User: The target is the iron ABC transporter substrate-binding protein from Cyanobacteriota.

Target sequence: MANIQFVNEDKVAIAANGANLRLEALEKGIDIYKLIGKMTNCGGVGQCGTCIVEIVEGMENLSAKTNFEERKLKKKPETYRLACQTLVNGPVSVKTKP

Starting minibinder: GVIVTENQLIRIFMRVAALMRKYGLSIYDAASVFAYKDVVEELSDGTYLVNEEALAQEAINQFEDSNVSKEQLQEIAEFIKREVKKYAN

All structures and binding outcomes here are computed predictions, not lab measurements.

The first step makes F13V and D29W in the binder. What happens?

Model: Binder Phe13 rests against target Ile36 and Thr40, while Asp29 forms a salt bridge with target Lys72. Predicted affinity decreases sharply, so the starting sequence remains the working design. The mutant has no reliable bound pose. Lost packing and a lost charge pair are both plausible causes, but this step cannot separate them.

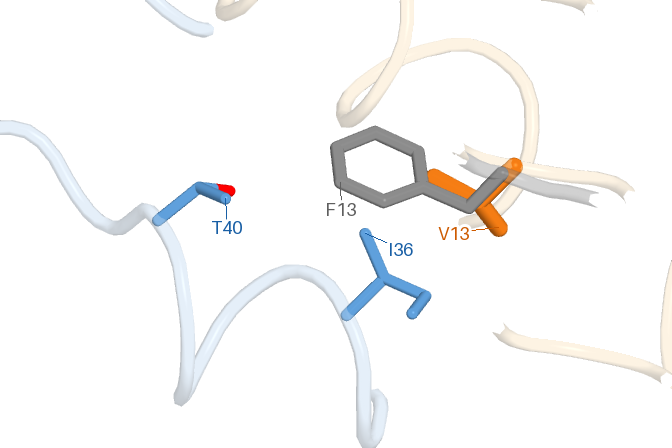
F13V is shown with the old side chain in gray, the new one in orange, and target Ile36 and Thr40 in blue. The close-ups each come from a single predicted structure, whose polar contacts are dashed; the text follows the consensus of the predictions, so the two can differ.

User: What about A35D, in the binder's second helix?

Model: Ala35 touches target Ile52. Computed binding is about the same, and the mutation is not kept. Asp35 lies against target Thr50 and has a backbone hydrogen bond to target Lys34, while binder Val40 loses its own bond to that lysine. The gains and losses may cancel.

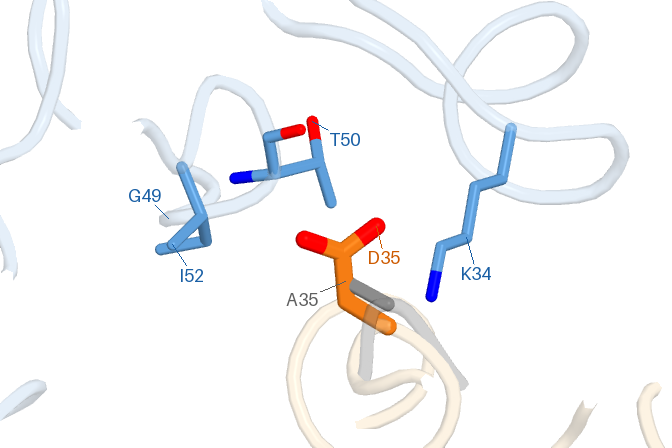
A35D is shown with target Lys34, Gly49, Thr50 and Ile52.

User: How do Y28E and V39G fare together?

Model: Tyr28, on the second helix, spreads across target Thr40, Asn41, Cys42, Gln47 and Cys48; loop residue Val39 has no consistent target contact. The pair scores about level with the working design, which stays unchanged. Glu28 retains only Cys48, and Gly39 finds no steady partner. New contacts elsewhere, including a salt bridge from binder Asp65 to target Lys74, may make up for the missing ring.

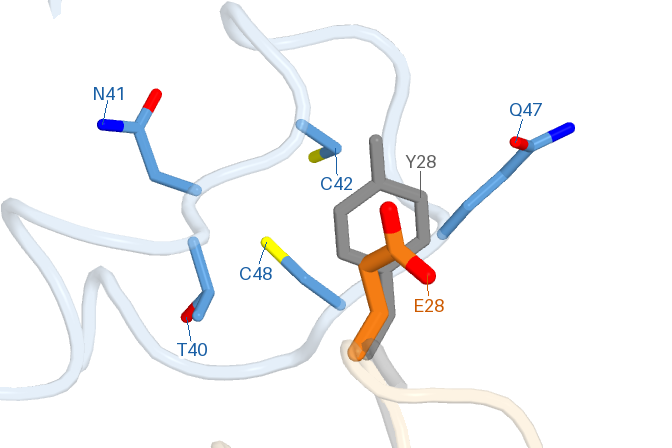
Y28E is shown with target Thr40, Asn41, Cys42, Gln47 and Cys48.

User: What does S32D do?

Model: Ser32, also on the second helix, touches target Gly49 and hydrogen-bonds to target Lys72. Predicted affinity increases, and S32D enters the working design. Asp32 fits against target Cys48, Gly49 and Lys72, accepting a hydrogen bond from the Gly49 backbone and forming a salt bridge with the lysine. Its short carboxylate probably suits this spot because it can serve both partners at once.

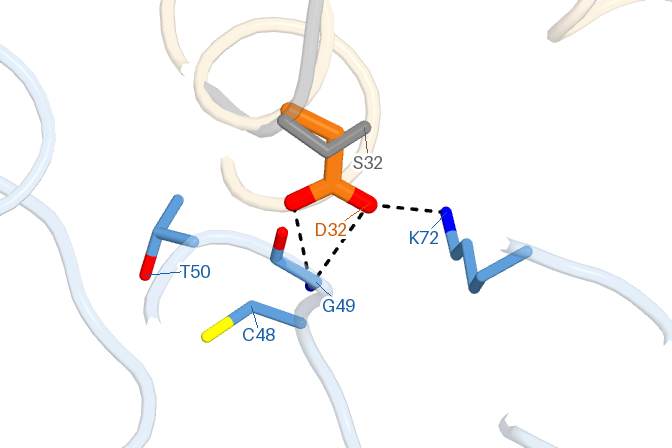
S32D is shown with target Cys48, Gly49, Thr50 and Lys72.

User: And D32Q at the same position?

Model: Asp32 links the target's Gly49 backbone and Lys72 while touching Cys48. The glutamine variant is predicted to bind worse, so aspartate stays. Gln32 hydrogen-bonds to both Gly49 and Lys72, but it is longer and neutral, and the salt bridge and Cys48 contact are gone. Hydrogen bonds alone seem to be an incomplete substitute.

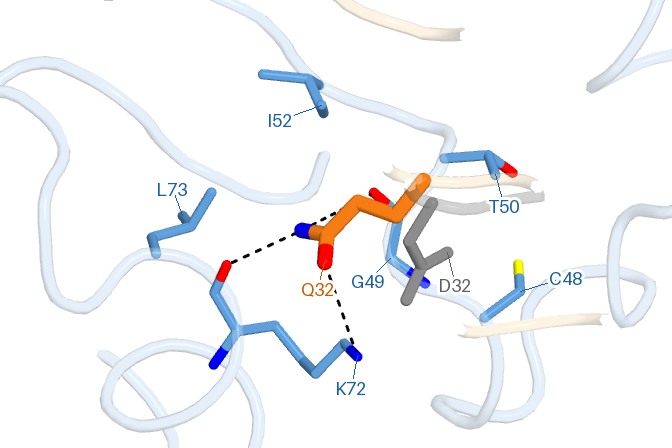
D32Q is shown with target Cys48, Gly49, Thr50, Ile52, Lys72 and Leu73.

User: How does D32N compare?

Model: This swaps the carboxylate that engages target Gly49 and Lys72 for an amide of nearly equal size. Computed binding goes down, and Asp32 is retained. Asn32 keeps only the bond to the Gly49 backbone, and binder Tyr28 and Ala31 lose some packing. With serine, glutamine and asparagine all trailing aspartate, negative charge is the likely advantage.

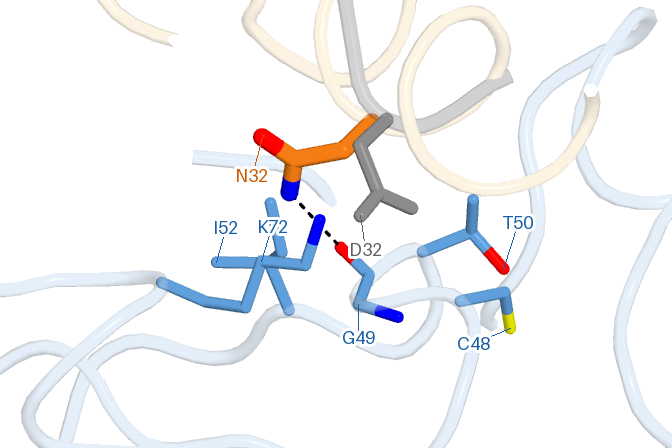
D32N is shown with target Cys48, Gly49, Thr50, Ile52 and Lys72.

User: What happens next door with A31E?

Model: The methyl group of Ala31 sits against target Thr40. This mutant is a far poorer predicted binder and is set aside. It cannot be placed on the target with confidence, so its contacts are unknown. A long, charged side chain probably does not fit where the helix comes so close.

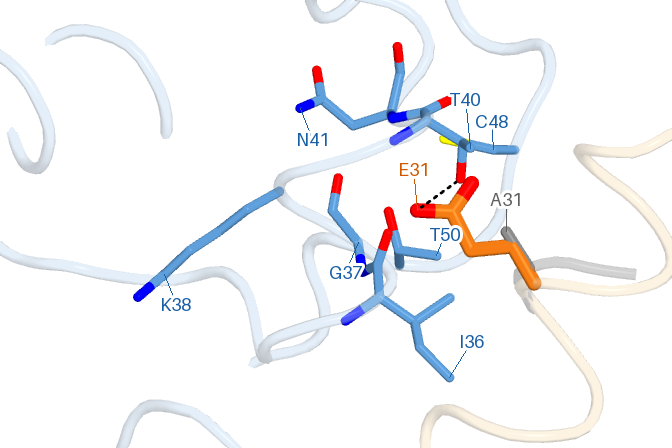
A31E is shown with nearby target residues including Ile36, Thr40, Cys48 and Thr50.

User: What comes of N61L, on the third helix?

Model: Asn61 only grazes target Lys75. Predicted affinity is essentially unchanged, and the working design keeps asparagine. Leu61 makes similarly faint contact. Nearby, binder Glu64 switches its salt bridge from target Lys74 to Lys75, binder Asp65 picks up Lys74, and binder Gln62 releases target Lys72. This edge appears to allow several comparable arrangements.

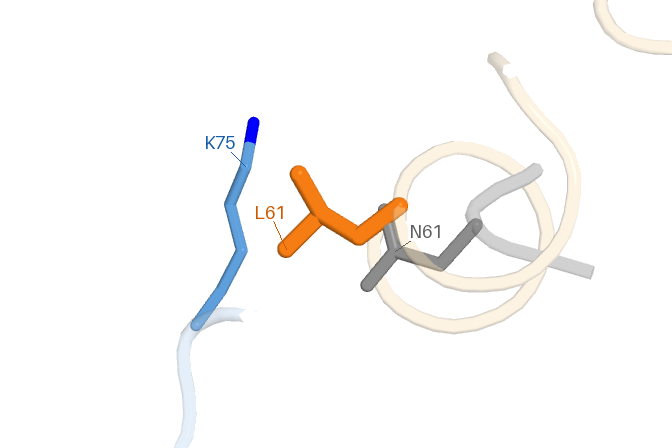
N61L is shown with target Lys75.

User: The next step pairs Y28S with Q62W. What is the result?

Model: Tyr28 covers the target patch around Thr40 and Cys48, and Gln62 hydrogen-bonds to target Lys72. The pair scores far below the working design and is dropped. Ser28 just brushes target Gln47, Cys48 and Lys72, Trp62 leans on Lys72 without the hydrogen bond, and binder Asp32 loses its Cys48 contact. Since an earlier variant tolerated glutamate at 28, losing the ring may not be the whole explanation; tryptophan beside Lys72 could also contribute.

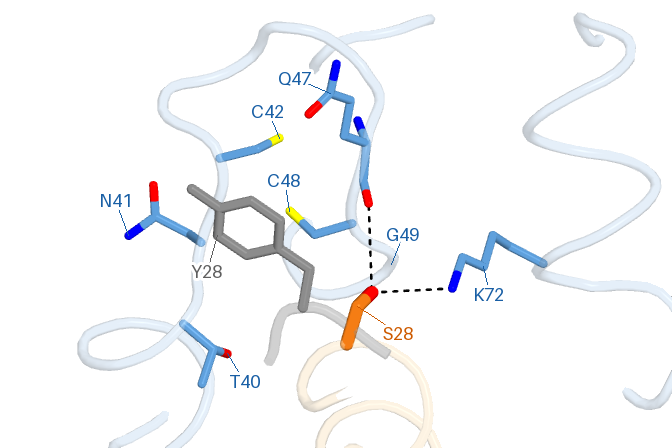
Y28S is shown with target residues including Thr40, Gln47, Cys48 and Lys72.

User: What about A31F?

Model: Ala31 is again the residue replaced, at its contact with target Thr40. Computed binding goes down steeply, so alanine stays. No dependable pose emerges. A hydrophobic ring fares as poorly as glutamate, which points to size as the shared problem.

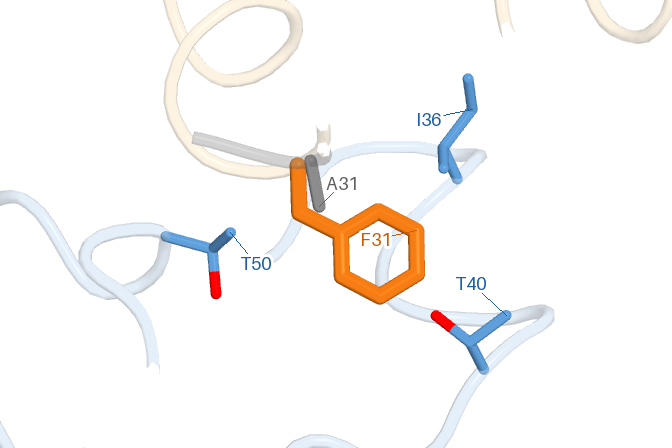
A31F is shown with target Ile36, Thr40 and Thr50.

User: How does the binder respond to Y28N with E64K?

Model: Tyr28 lies over target Thr40 through Cys42, plus Gln47 and Cys48, while loop residue Glu64 pairs with target Lys74. The variant is predicted to bind much worse, and neither mutation is kept. Its placement is too uncertain to read contacts from. Asparagine offers less packing surface, and Lys64 may be repelled by the target's lysines, but their separate effects are unknown.

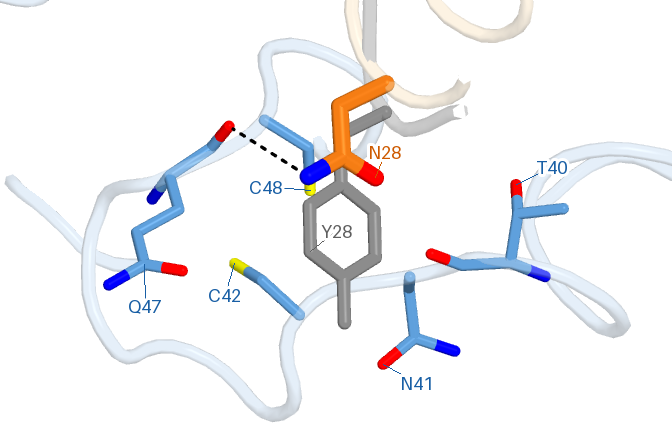
Y28N is shown with target Thr40, Asn41, Cys42, Gln47 and Cys48.

User: And F13Y with K37E?

Model: Phe13 contacts target Ile36 and Thr40, and loop residue Lys37 shares a backbone-to-backbone hydrogen bond with target Pro98. Computed binding goes up, and both mutations join S32D in the working design. Tyr13 preserves the aromatic packing. Glu37 keeps the backbone bond and adds a salt bridge to target Lys34. Turning a like charge into an opposite one is a plausible reason for the gain, although neither mutation is tested alone.

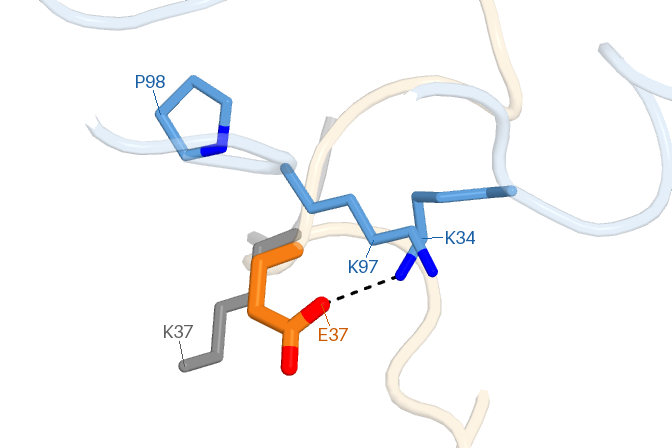
K37E is shown with target Lys34, Lys97 and Pro98.

User: What does Y48V do, in the binder's third strand?

Model: Binder Tyr48 rests on target Leu35. The valine variant is a better predicted binder and becomes the working design. Val48 itself has no lasting target contact, but binder Leu9 now meets target Ile36, Tyr13 reaches target Met39, and Glu42 touches target Lys34. Some polar links disappear, including Gln62 to target Lys72. Removing the large ring may let the first helix settle more closely, though that indirect explanation is tentative.

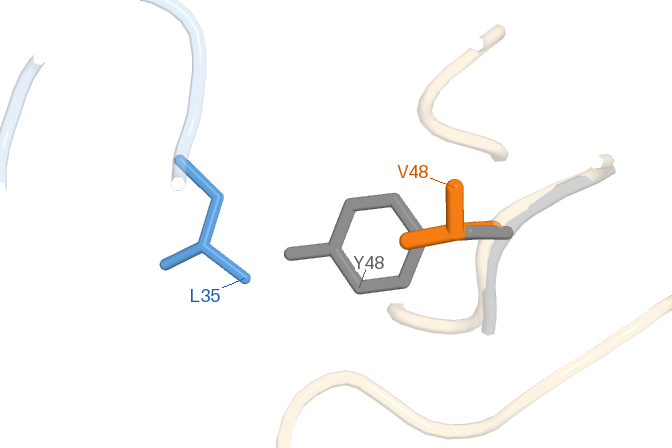
Y48V is shown with target Leu35.

User: How do N61D and E64Y fare?

Model: In the current design, Asn61 touches target Lys75 and Glu64 forms a salt bridge with it. Predicted affinity holds about steady, so the pair is not adopted. Asp61 still touches Lys75, while Tyr64 lies along target Lys74 and Lys75. Packing against the lysine chains, with a new backbone hydrogen bond between binder Gln62 and Lys74, may offset the lost salt bridge.

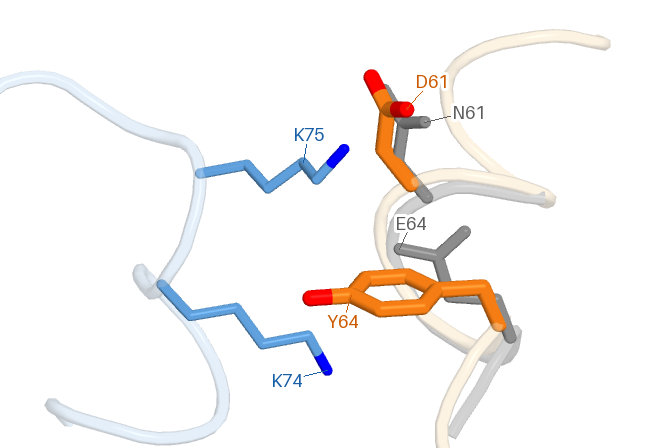
N61D and E64Y are shown with target Lys74 and Lys75.

User: What about A35L together with E41V?

Model: Ala35 now sits against target Thr50, and Glu41, on the second strand, skims target Lys34. Predicted affinity decreases greatly, leaving the working design as it is. Leu35 contacts target Gly49 and Thr50 and has a backbone hydrogen bond to Lys34, Val41 remains marginal, and binder Tyr13 loses target Met39. These contacts do not readily explain so large a drop. Leucine's hydrophobic bulk or the loss of an acid near Lys34 could be responsible.

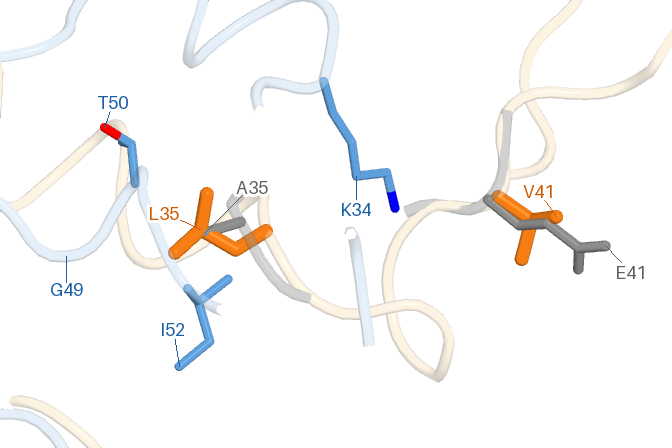
A35L and E41V are shown with target Lys34, Gly49, Thr50 and Ile52.

User: What happens with A31Y and E58W?

Model: Ala31 abuts target Thr40, and Glu58, on the third helix, forms a salt bridge with target Lys76. The variant scores far below the working design and is discarded. It has no trustworthy pose. Crowding by Tyr31 would fit the other results at that position, though losing the Glu58 salt bridge may add to the cost.

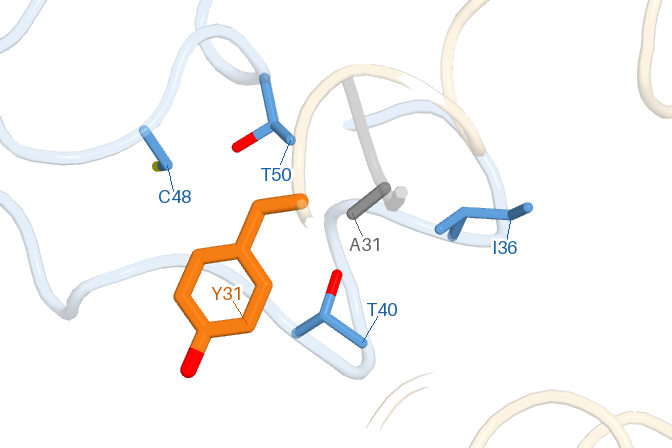
A31Y is shown with target Ile36, Thr40, Cys48 and Thr50.

User: Which design comes out best overall?

Model: The design carrying F13Y, S32D, K37E and Y48V is predicted to bind far better than the start, with a confidently modelled interface.

Final sequence: GVIVTENQLIRIYMRVAALMRKYGLSIYDAADVFAYEDVVEELSDGTVLVNEEALAQEAINQFEDSNVSKEQLQEIAEFIKREVKKYAN

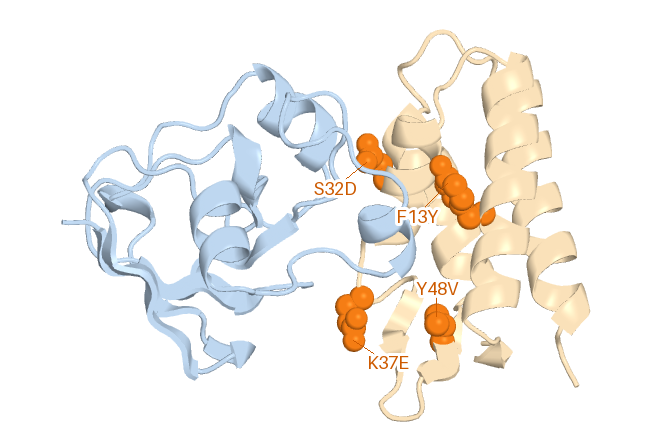
The final complex is shown with the target in pale blue, the binder in pale orange, and the side chains changed by F13Y, S32D, K37E and Y48V as orange spheres.

User: What does this target want from a binder?

Model: The predictions favor a closely fitting second helix, with a small alanine at binder position 31 against target Thr40 and aspartate at 32 between the target's Gly49 backbone and Lys72. On the first helix, Leu9, Ile10 and an aromatic residue at 13 cover the hydrophobic patch of target Leu35, Ile36 and Met39. At binder position 48, valine is preferred to tyrosine despite giving up direct contact.

Around this core, the best design meets the target's lysines with acids: binder Asp29 pairs with Lys72, Glu37 with Lys34, Glu42 with Lys97, Glu58 with Lys76, Glu64 with Lys75 and Asp65 with Lys74. None of these pairs is tested in isolation, and the edge around binder positions 61 and 64 accepts some variation.

The predictions most clearly disfavor large side chains at binder position 31 and neutral replacements for Asp32. Valine at 13, serine or asparagine at 28, leucine at 35 and lysine at 64 also call for caution, although each lowers computed binding in a pair whose other mutation may share or bear the blame.